Designing a minibinder against a ComF family protein

The starting design was a helical minibinder of 82 residues, modelled against a ComF family protein from Congzhengia.

Target sequence: MFDKILSFLFPSPCVVCQKPAGRNRFVCNSCKEHLTLLKPGAFCKTCFAPLPSGAELCGKCLSNSPAYGQLVACVSYQGILRNSLHRYKFGGRSDLHTSFAMMMCAQLLSFGCTDFDVVVPTPLSNERLRERGFNQAELIAKDIAKQFHAPCVSNALKKCRDTERQSELDMHQRDRNVRGAFALSSPDAVREKKVLLVDDIFTTGATMREAAKTLSAVSKSVTACVLAKTDIRQRS

Starting design: MAKKYTAEEIVKDFKEPYKQAKKVFKDEDVSAEEKLEAVELIMVYLENTKKRVKEAGGKYDFTKVDEELEEILEEVKKKVKQ

Predicted structure:
């Protein structure tokens, strides 16, 4: 990936410390030592698991295919990025959405995943929205939509019930927890559209799979895009 | 409330970074392989721009940009093969 061109297209400070990123466009040299940047390569298209050359899907995704056809992720969710995301959600730094979005835009371009018609954020429940005051995925999704001059349909999905925190559940509990959690709120806005579905973190993929399944009832296709993925999926 | 973009805004937002990006192809410190990656990325970015101009109901003549990028691509491909 040629970083110099991407820095002209999607200028951003370091997504972690907000200082100039220099030649690393999205993560400065000192912060880069504590992150794993994800690049196009031999990875599962739908969960980013490492694969041998020539394979497109890991065994799990092949046997239980998601309703989205591609996952685009920027970094592994670990280390100092965890602190930045915590400040974003809870620490008064809701302004961080712009730098997160620029990195995600660059990643979308690098993966050739820009042929979407609309951008849709993963919804929060009404209870979580009242607690936090904003939907973190929505702010990121609006910025991505702006960069690609695409509409953002923030109300395409609604969360029908408040689910348990996924970080406290094992893989099978997460699948059961999110079943039926989403409904279409604006089906006509996504009918026969190529949808970019946006969230901040991909864990087991249970939330993304369920949201994409809900959208796929009316949409033409779904591509998933997140800032970070975790490694929890390897122990199912 | 989704923001609607005019074709003029979309074209302007492409042209500013495109002008800066073209400088990469004159930079002797950038390898032929890096220049190939760069032109391919700009072409993907241009295809998005064309899609959005069409969605906005506008028409813009991209012929000059298309010709510039095709000339750059052919020149860079020759250097990569050398």
């Amino acid at each position: 990936m040629f970083d110099k061109i991407l820095s002209f297209l999607f200028p951003s400070p370091c997504v972690v410390c907000q200082k100039p990123a220099g030649r690393n466009r999205f993560v400065c040299n000192s912060c880069k030592e504590h992150l794993t940047l994800l690049k196009p390569g031999a990875f599962c298209k739908t969960c980013f698991a490492p694969l041998p050359s020539g394979a497109e899907l890991c065994g799990k995704c092949l046997s239980n295919s998601p309703a989205y056809g591609q996952l685009v992720a920027c970094v592994s969710y670990q280390g100092i990025l965890r602190n930045s995301l915590h400040r974003y959600k809870f620490g008064g730094r809701s302004d961080l959405h712009t730098s997160f979005a620029m990195m995600m835009c660059a990643q979308l371009l690098s993966f050739g995943c820009t042929d979407f018609d609309v951008v849709v954020p993963t919804p929060l429940s009404n209870e979580r929205l009242r607690e936090r005051g904003f939907n973190q995925a929505e702010l990121i999704a609006k910025d991505i939509a702006k960069q690609f001059h695409a509409p953002c349909v923030s109300n395409a999905l609604k969360k029908c019930r408040d689910t348990e925190r996924q970080s406290e559940l094992d893989m099978h509990q997460r699948d059961r927890n999110v079943r039926g959690a989403f409904a279409l709120s604006s089906p006509d806005a996504v009918r026969e559209k190529k949808v970019l579905l946006v969230d901040d973190i991909f864990t087991t993929g249970a939330t993304m799979r369920e949201a994409a399944k809900t959208l796929s009832a009316v949409s033409k296709s779904v591509t998933a895009c997140v800032l970070a993925k975790t490694d929890i999926r390897q122990r199912s | 409330m989704a923001k609607k973009y005019t074709a003029e805004e979309i074209v302007k937002d492409f042209k500013e970074p495109y002008k800066q990006a073209k400088k990469v192809f004159k930079d002797e410190d950038v390898s032929a392989e890096e220049k190939l990656e760069a032109v391919e990325l700009i072409m993907v970015y241009l295809e998005n721009t064309k899609k959005r101009v069409k969605e906005a109901g506008g028409k813009y003549d991209f012929t000059k940009v298309d010709e510039e990028l095709e000339e750059i691509l052919e020149e860079v491909k020759k250097k990569v093969k050398q």

The binder lay with its first two helices against the target. Its Val24, Ala38, Leu41 and Tyr45 met a hydrophobic surface formed by the target's N-terminal loop and Leu109. Further along, binder Tyr5, Ile10, Asp13 and Arg52 gathered around target His149, while binder Lys51 paired with target Asp115 and Asp117.

Every structure and binding effect here was predicted by computer, and none was measured experimentally. Each mutant was built from the best design so far, the working design, and compared with it.

Mutant 1. The swaps E34R and A38I gave a mutant that ranked far lower. On the binder's second helix, Glu34 had touched target Phe2 and Ala38 had touched target Ile5. The mutant had no reliable pose, so the charge reversal and the added bulk remained only possible causes.

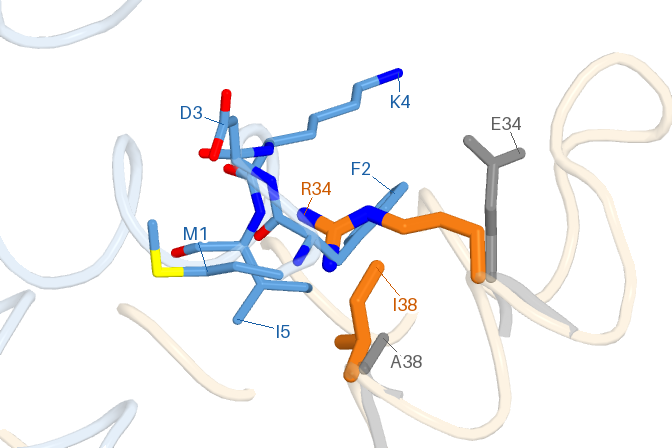
E34R and A38I are overlaid on the earlier pose near target Phe2, Lys4 and Ile5, with old side chains gray, new ones orange and target residues blue. These views use one predicted model apiece and draw its polar contacts as dashes; a bond that most other predictions lack is treated as absent in the text.

Mutant 2. With A21V and R52K, predicted affinity increased. Val21, in the first helix, only grazed the target, as alanine had. Lys52 stayed against target His149 but gave up arginine's hydrogen bonds to the backbone of target Phe116 and Phe148. The binder shifted, bringing its Val24 onto target Phe8 and its Glu34 into a salt bridge with target Lys4. That new seating may have outweighed the losses. This became the working design.

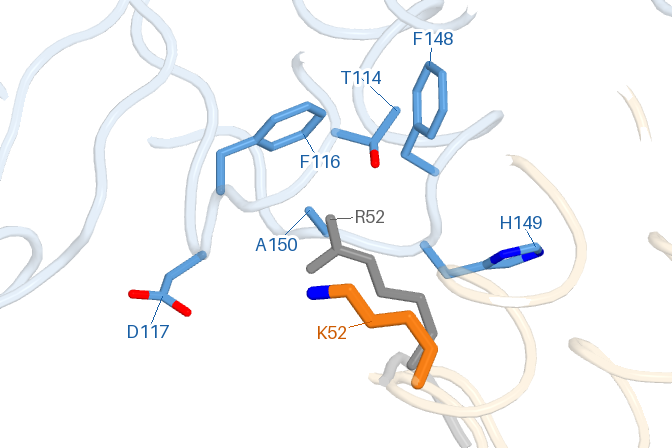
R52K is shown beside target Phe116, Phe148 and His149.

Mutant 3. Combining A2L, V30A, E34I and L41I lowered the ranking. Neither new loop residue, Leu2 or Ala30, held a steady contact, and Ala2's contact with target Pro151 was gone. Ile34 could not keep the salt bridge to target Lys4, while Ile41 traded target Ser110 for Phe8. The lost charge pair was one plausible cost.

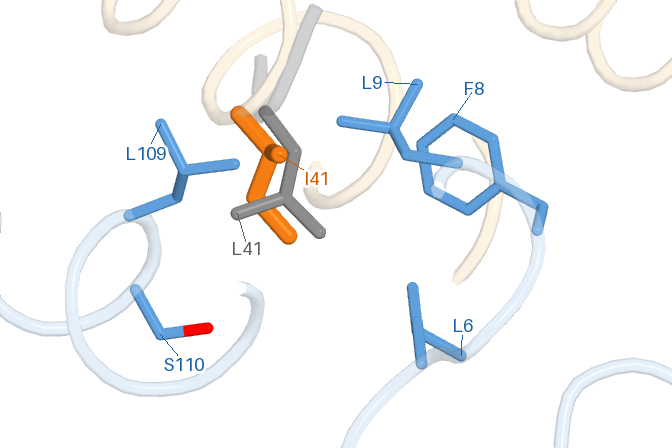
L41I is shown among target Phe8, Leu9, Leu109 and Ser110.

Mutant 4. V21A, L41M, V44N and K81N together ranked higher. In the second helix, Met41 kept leucine's contacts with target Leu109 and Ser110 and, while leaving Leu9, reached Leu6, Phe8 and Ala106. Its long, flexible side chain probably suited this broad patch. Where Val44 had simply rested on target Leu109, Asn44 hydrogen-bonded to that residue's backbone. The restored Ala21 met target Phe8 and Leu9, and position 81 remained out of contact. No swap could be credited alone, and all four were carried forward.

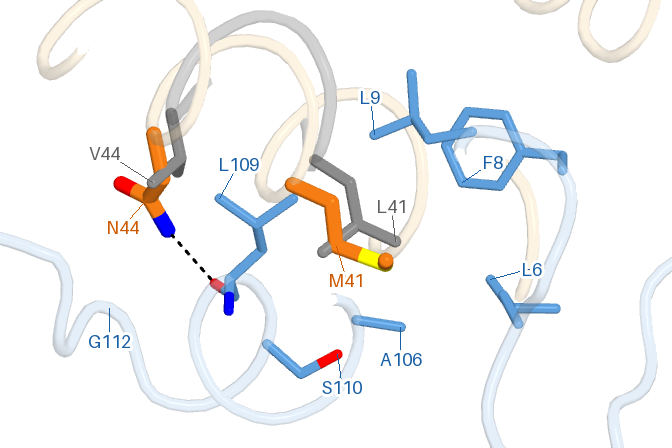
L41M and V44N are shown with target Leu6, Phe8, Ala106 and Leu109.

Mutant 5. After Y5I, E37L, N44A and K52R, predicted affinity decreased sharply. No dependable pose emerged. Binder Tyr5 and Lys52 had both touched target His149, Glu37 had bonded to target Ser110 and Lys39, and Asn44 to the backbone of target Leu109. Leucine and alanine side chains cannot form such polar bonds, which may have mattered.

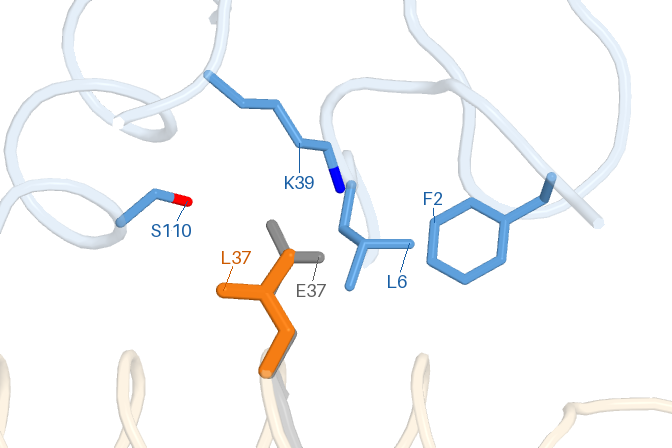
E37L is overlaid on the earlier pose near target Leu6, Lys39 and Ser110.

Mutant 6. The pair D27Y and M41P ranked much lower. In a binder loop, Tyr27 replaced a salt bridge to target Arg23 with packing against Arg23 and Phe8. Pro41 lost methionine's reach to target Phe8 and Ala106. Proline also lacks the backbone hydrogen that a helix needs, so it may have strained the second helix.

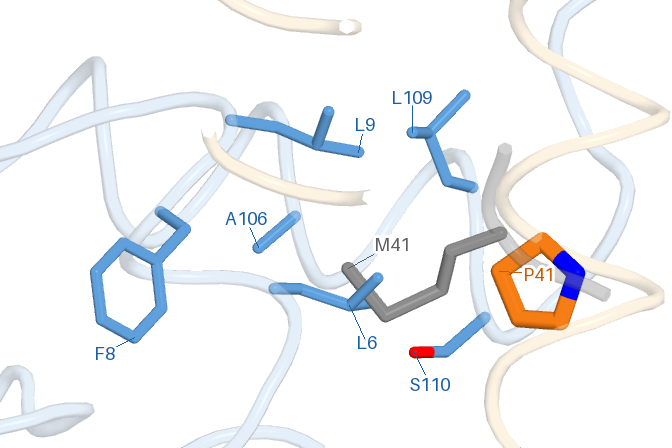
M41P is shown facing target Leu6, Phe8, Ala106 and Leu109.

Mutant 7. D13L with K51W brought a large decrease in predicted affinity. Leu13, in the first helix, still touched target His149 but lost aspartate's hydrogen bond. Trp51 lay against target Phe116, Asp117 and Lys194, without lysine's salt bridges to Asp115 and Asp117. Hydrophobic packing seemed a poor substitute on this polar surface.

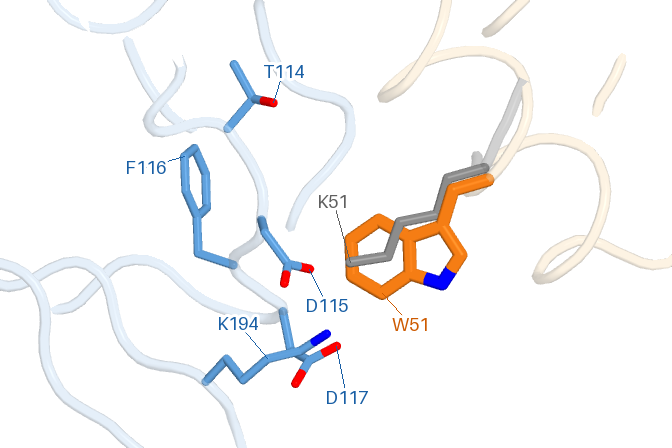
K51W is shown next to target Asp115, Phe116, Asp117 and Lys194.

Mutant 8. The mutant carrying Y5E and P17I fell far down the ranking. Glu5, in the binder's opening loop, gained a hydrogen bond to target His149, and Ile17 rested on target Ile5, whereas proline had only brushed Leu9. But the binder moved, losing its Asp13 bond to His149, its Ala21 contact with Phe8 and its Glu34 salt bridge to Lys4. The new contacts apparently did not compensate.

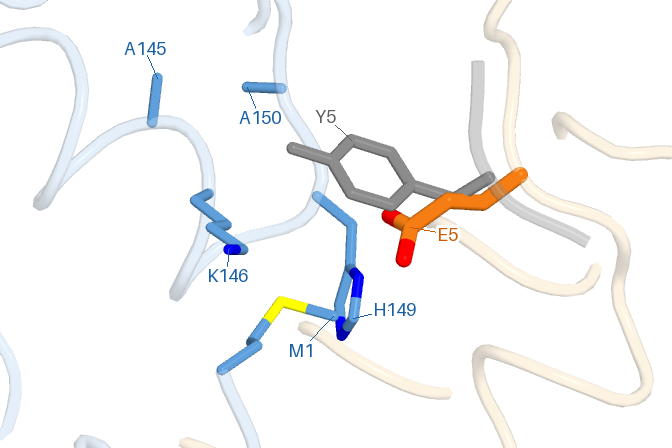
Y5E is shown near target Lys146 and His149.

Mutant 9. P17A and K52R increased predicted affinity. Ala17, like proline, barely reached target Leu9, though alanine may have steadied the first helix. Arg52, whose guanidinium group can donate hydrogen bonds in several directions, again bonded to the backbone of target Phe116 and Phe148. Binder Tyr45 moved off target Leu9 and Phe10 to meet Phe148 and the Gln147 backbone. Since the reverse swap at 52 had also been part of an improvement, arginine's value remained uncertain. This became the working design.

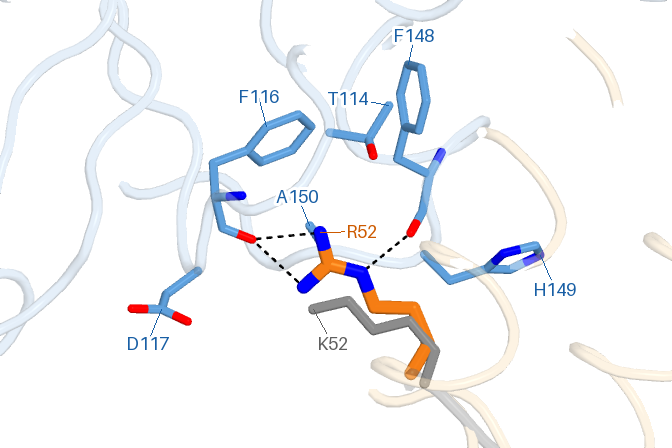
K52R is shown with target Phe116, Phe148, His149 and Ala150.

Mutant 10. With E37Y and N48Q in the second helix, the design ranked far lower. Tyr37 spread over target Phe2, Ile5 and Ser110, but lost glutamate's hydrogen bond to Ser110 and its contact with Leu6. Gln48 kept asparagine's bond to the backbone of target Phe148 and added a contact with Thr114. Position 37 thus looked the likelier cause, though it was not tested alone.

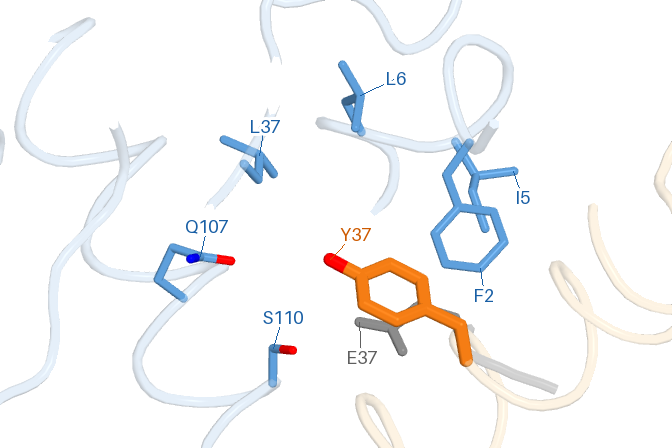
E37Y is shown among target Phe2, Ile5, Leu6 and Ser110.

Mutant 11. Predicted affinity decreased steeply with Y5K, A21L, D27N and E70Y. Lys5 still touched target His149, but Leu21 lost alanine's contact with target Phe8, and neutral Asn27 lost the salt bridge to target Arg23. Position 70, in the third helix, had no steady contact before or after. The whole binder shifted, perhaps because leucine was too large for position 21.

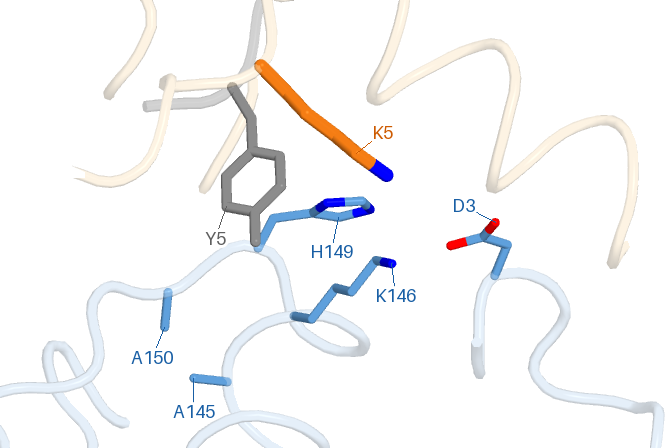
Y5K is shown beside target Lys146 and His149.

Mutant 12. V30I, A38L, N44W and Y45H produced a much lower ranking. Position 30 remained at the fringe, and Leu38 met target Leu9 instead of Phe8. Trp44 lay on target Leu109 and Gly112 without asparagine's backbone bond. His45 kept Leu109 but lost tyrosine's reach to target Phe148 and the Gln147 backbone. Losing these neighbouring hydrogen bonds may have loosened the second helix's hold.

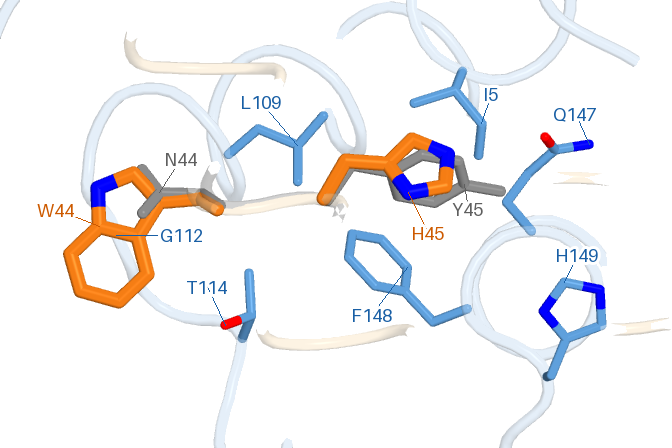
Y45H and N44W are shown with target Leu109, Gly112, Gln147 and Phe148.

Mutant 13. For Y5F, D13E, E33K and M41W, the decrease in predicted affinity was large. No trustworthy pose was available to explain it. Binder Tyr5 and Asp13 had engaged target His149, while Glu33 had no steady contact. A rigid tryptophan may have fitted poorly where Met41 had lain among target Leu6, Phe8, Ala106 and Leu109.

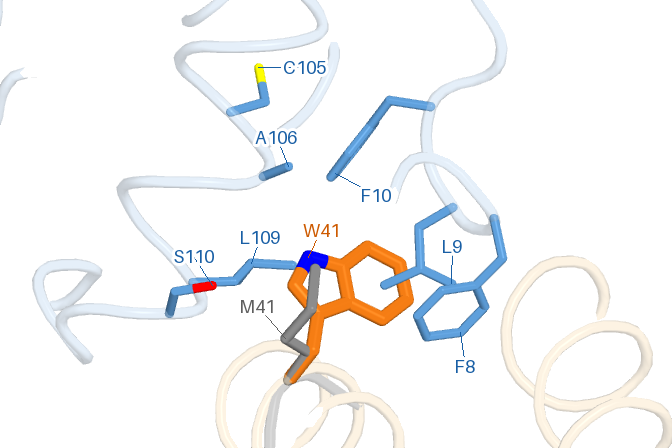
M41W is overlaid on the earlier pose near target Phe8, Ala106 and Leu109.

Mutant 14. Y5L plus Q20N ranked lower. Leu5 touched target His149, as tyrosine had, and the shorter Asn20 lost only a glancing contact with target Phe8. These small changes did not explain the result, although an aromatic ring may suit the histidine better.

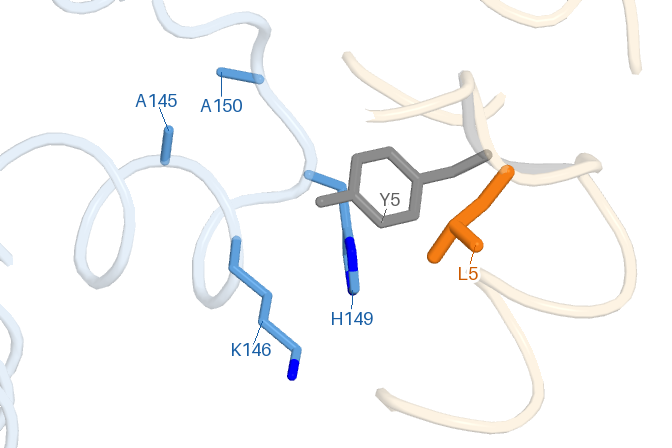
Y5L is shown near target Lys146, His149 and Ala150.

Mutant 15. Y5W and E37I decreased predicted affinity greatly. The pose was too uncertain to interpret. Tryptophan put a larger ring where binder Tyr5 had met target His149, and isoleucine could not supply Glu37's hydrogen bond to target Ser110. Either could have contributed.

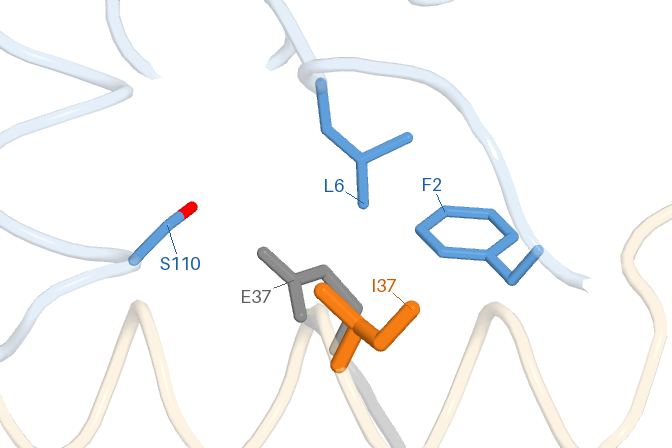
E37I is overlaid on the earlier pose beside target Phe2, Leu6 and Ser110.

The best design overall was mutant 9, which ranked far higher than the start and had a confidently predicted interface. Its net swaps were P17A, L41M, V44N and K81N.

Final design: MAKKYTAEEIVKDFKEAYKQAKKVFKDEDVSAEEKLEAVEMIMNYLENTKKRVKEAGGKYDFTKVDEELEEILEEVKKKVNQ

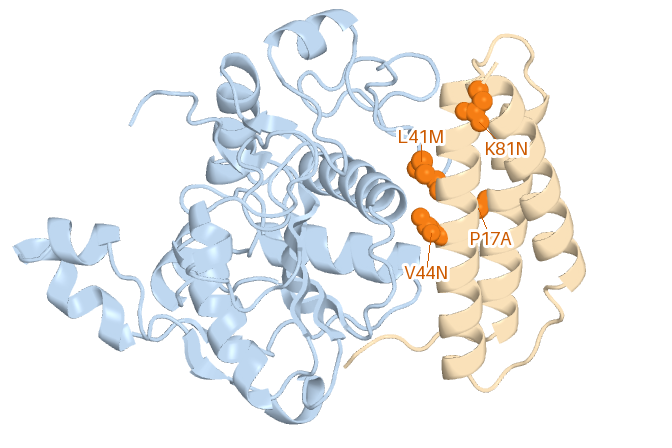
The final complex is shown with the target pale blue, the binder pale orange and the side chains that differ from the start as orange spheres.

So what did this target want? Swaps always came in groups, so the lessons were inferences. The predictions favored a flexible hydrophobic residue, binder Met41, over target Leu6, Phe8, Ala106 and Leu109, with small alanines at binder positions 21 and 38 against Phe8. Along the second helix, they favored hydrogen bonds from binder Glu37 to target Ser110, and from binder Asn44, Tyr45 and Asn48 to the target's backbone.

Around target His149, the favored binder residues were Tyr5, Asp13 and a basic side chain at 52. Charges were best matched, with binder Glu34 facing target Lys4, binder Asp27 facing target Arg23, and binder Lys51 facing target Asp115 and Asp117. The predictions argued against proline or tryptophan at binder position 41, against replacing Tyr5 or enlarging Ala38, and against trading the salt bridges or Glu37's hydrogen bond for hydrophobic bulk.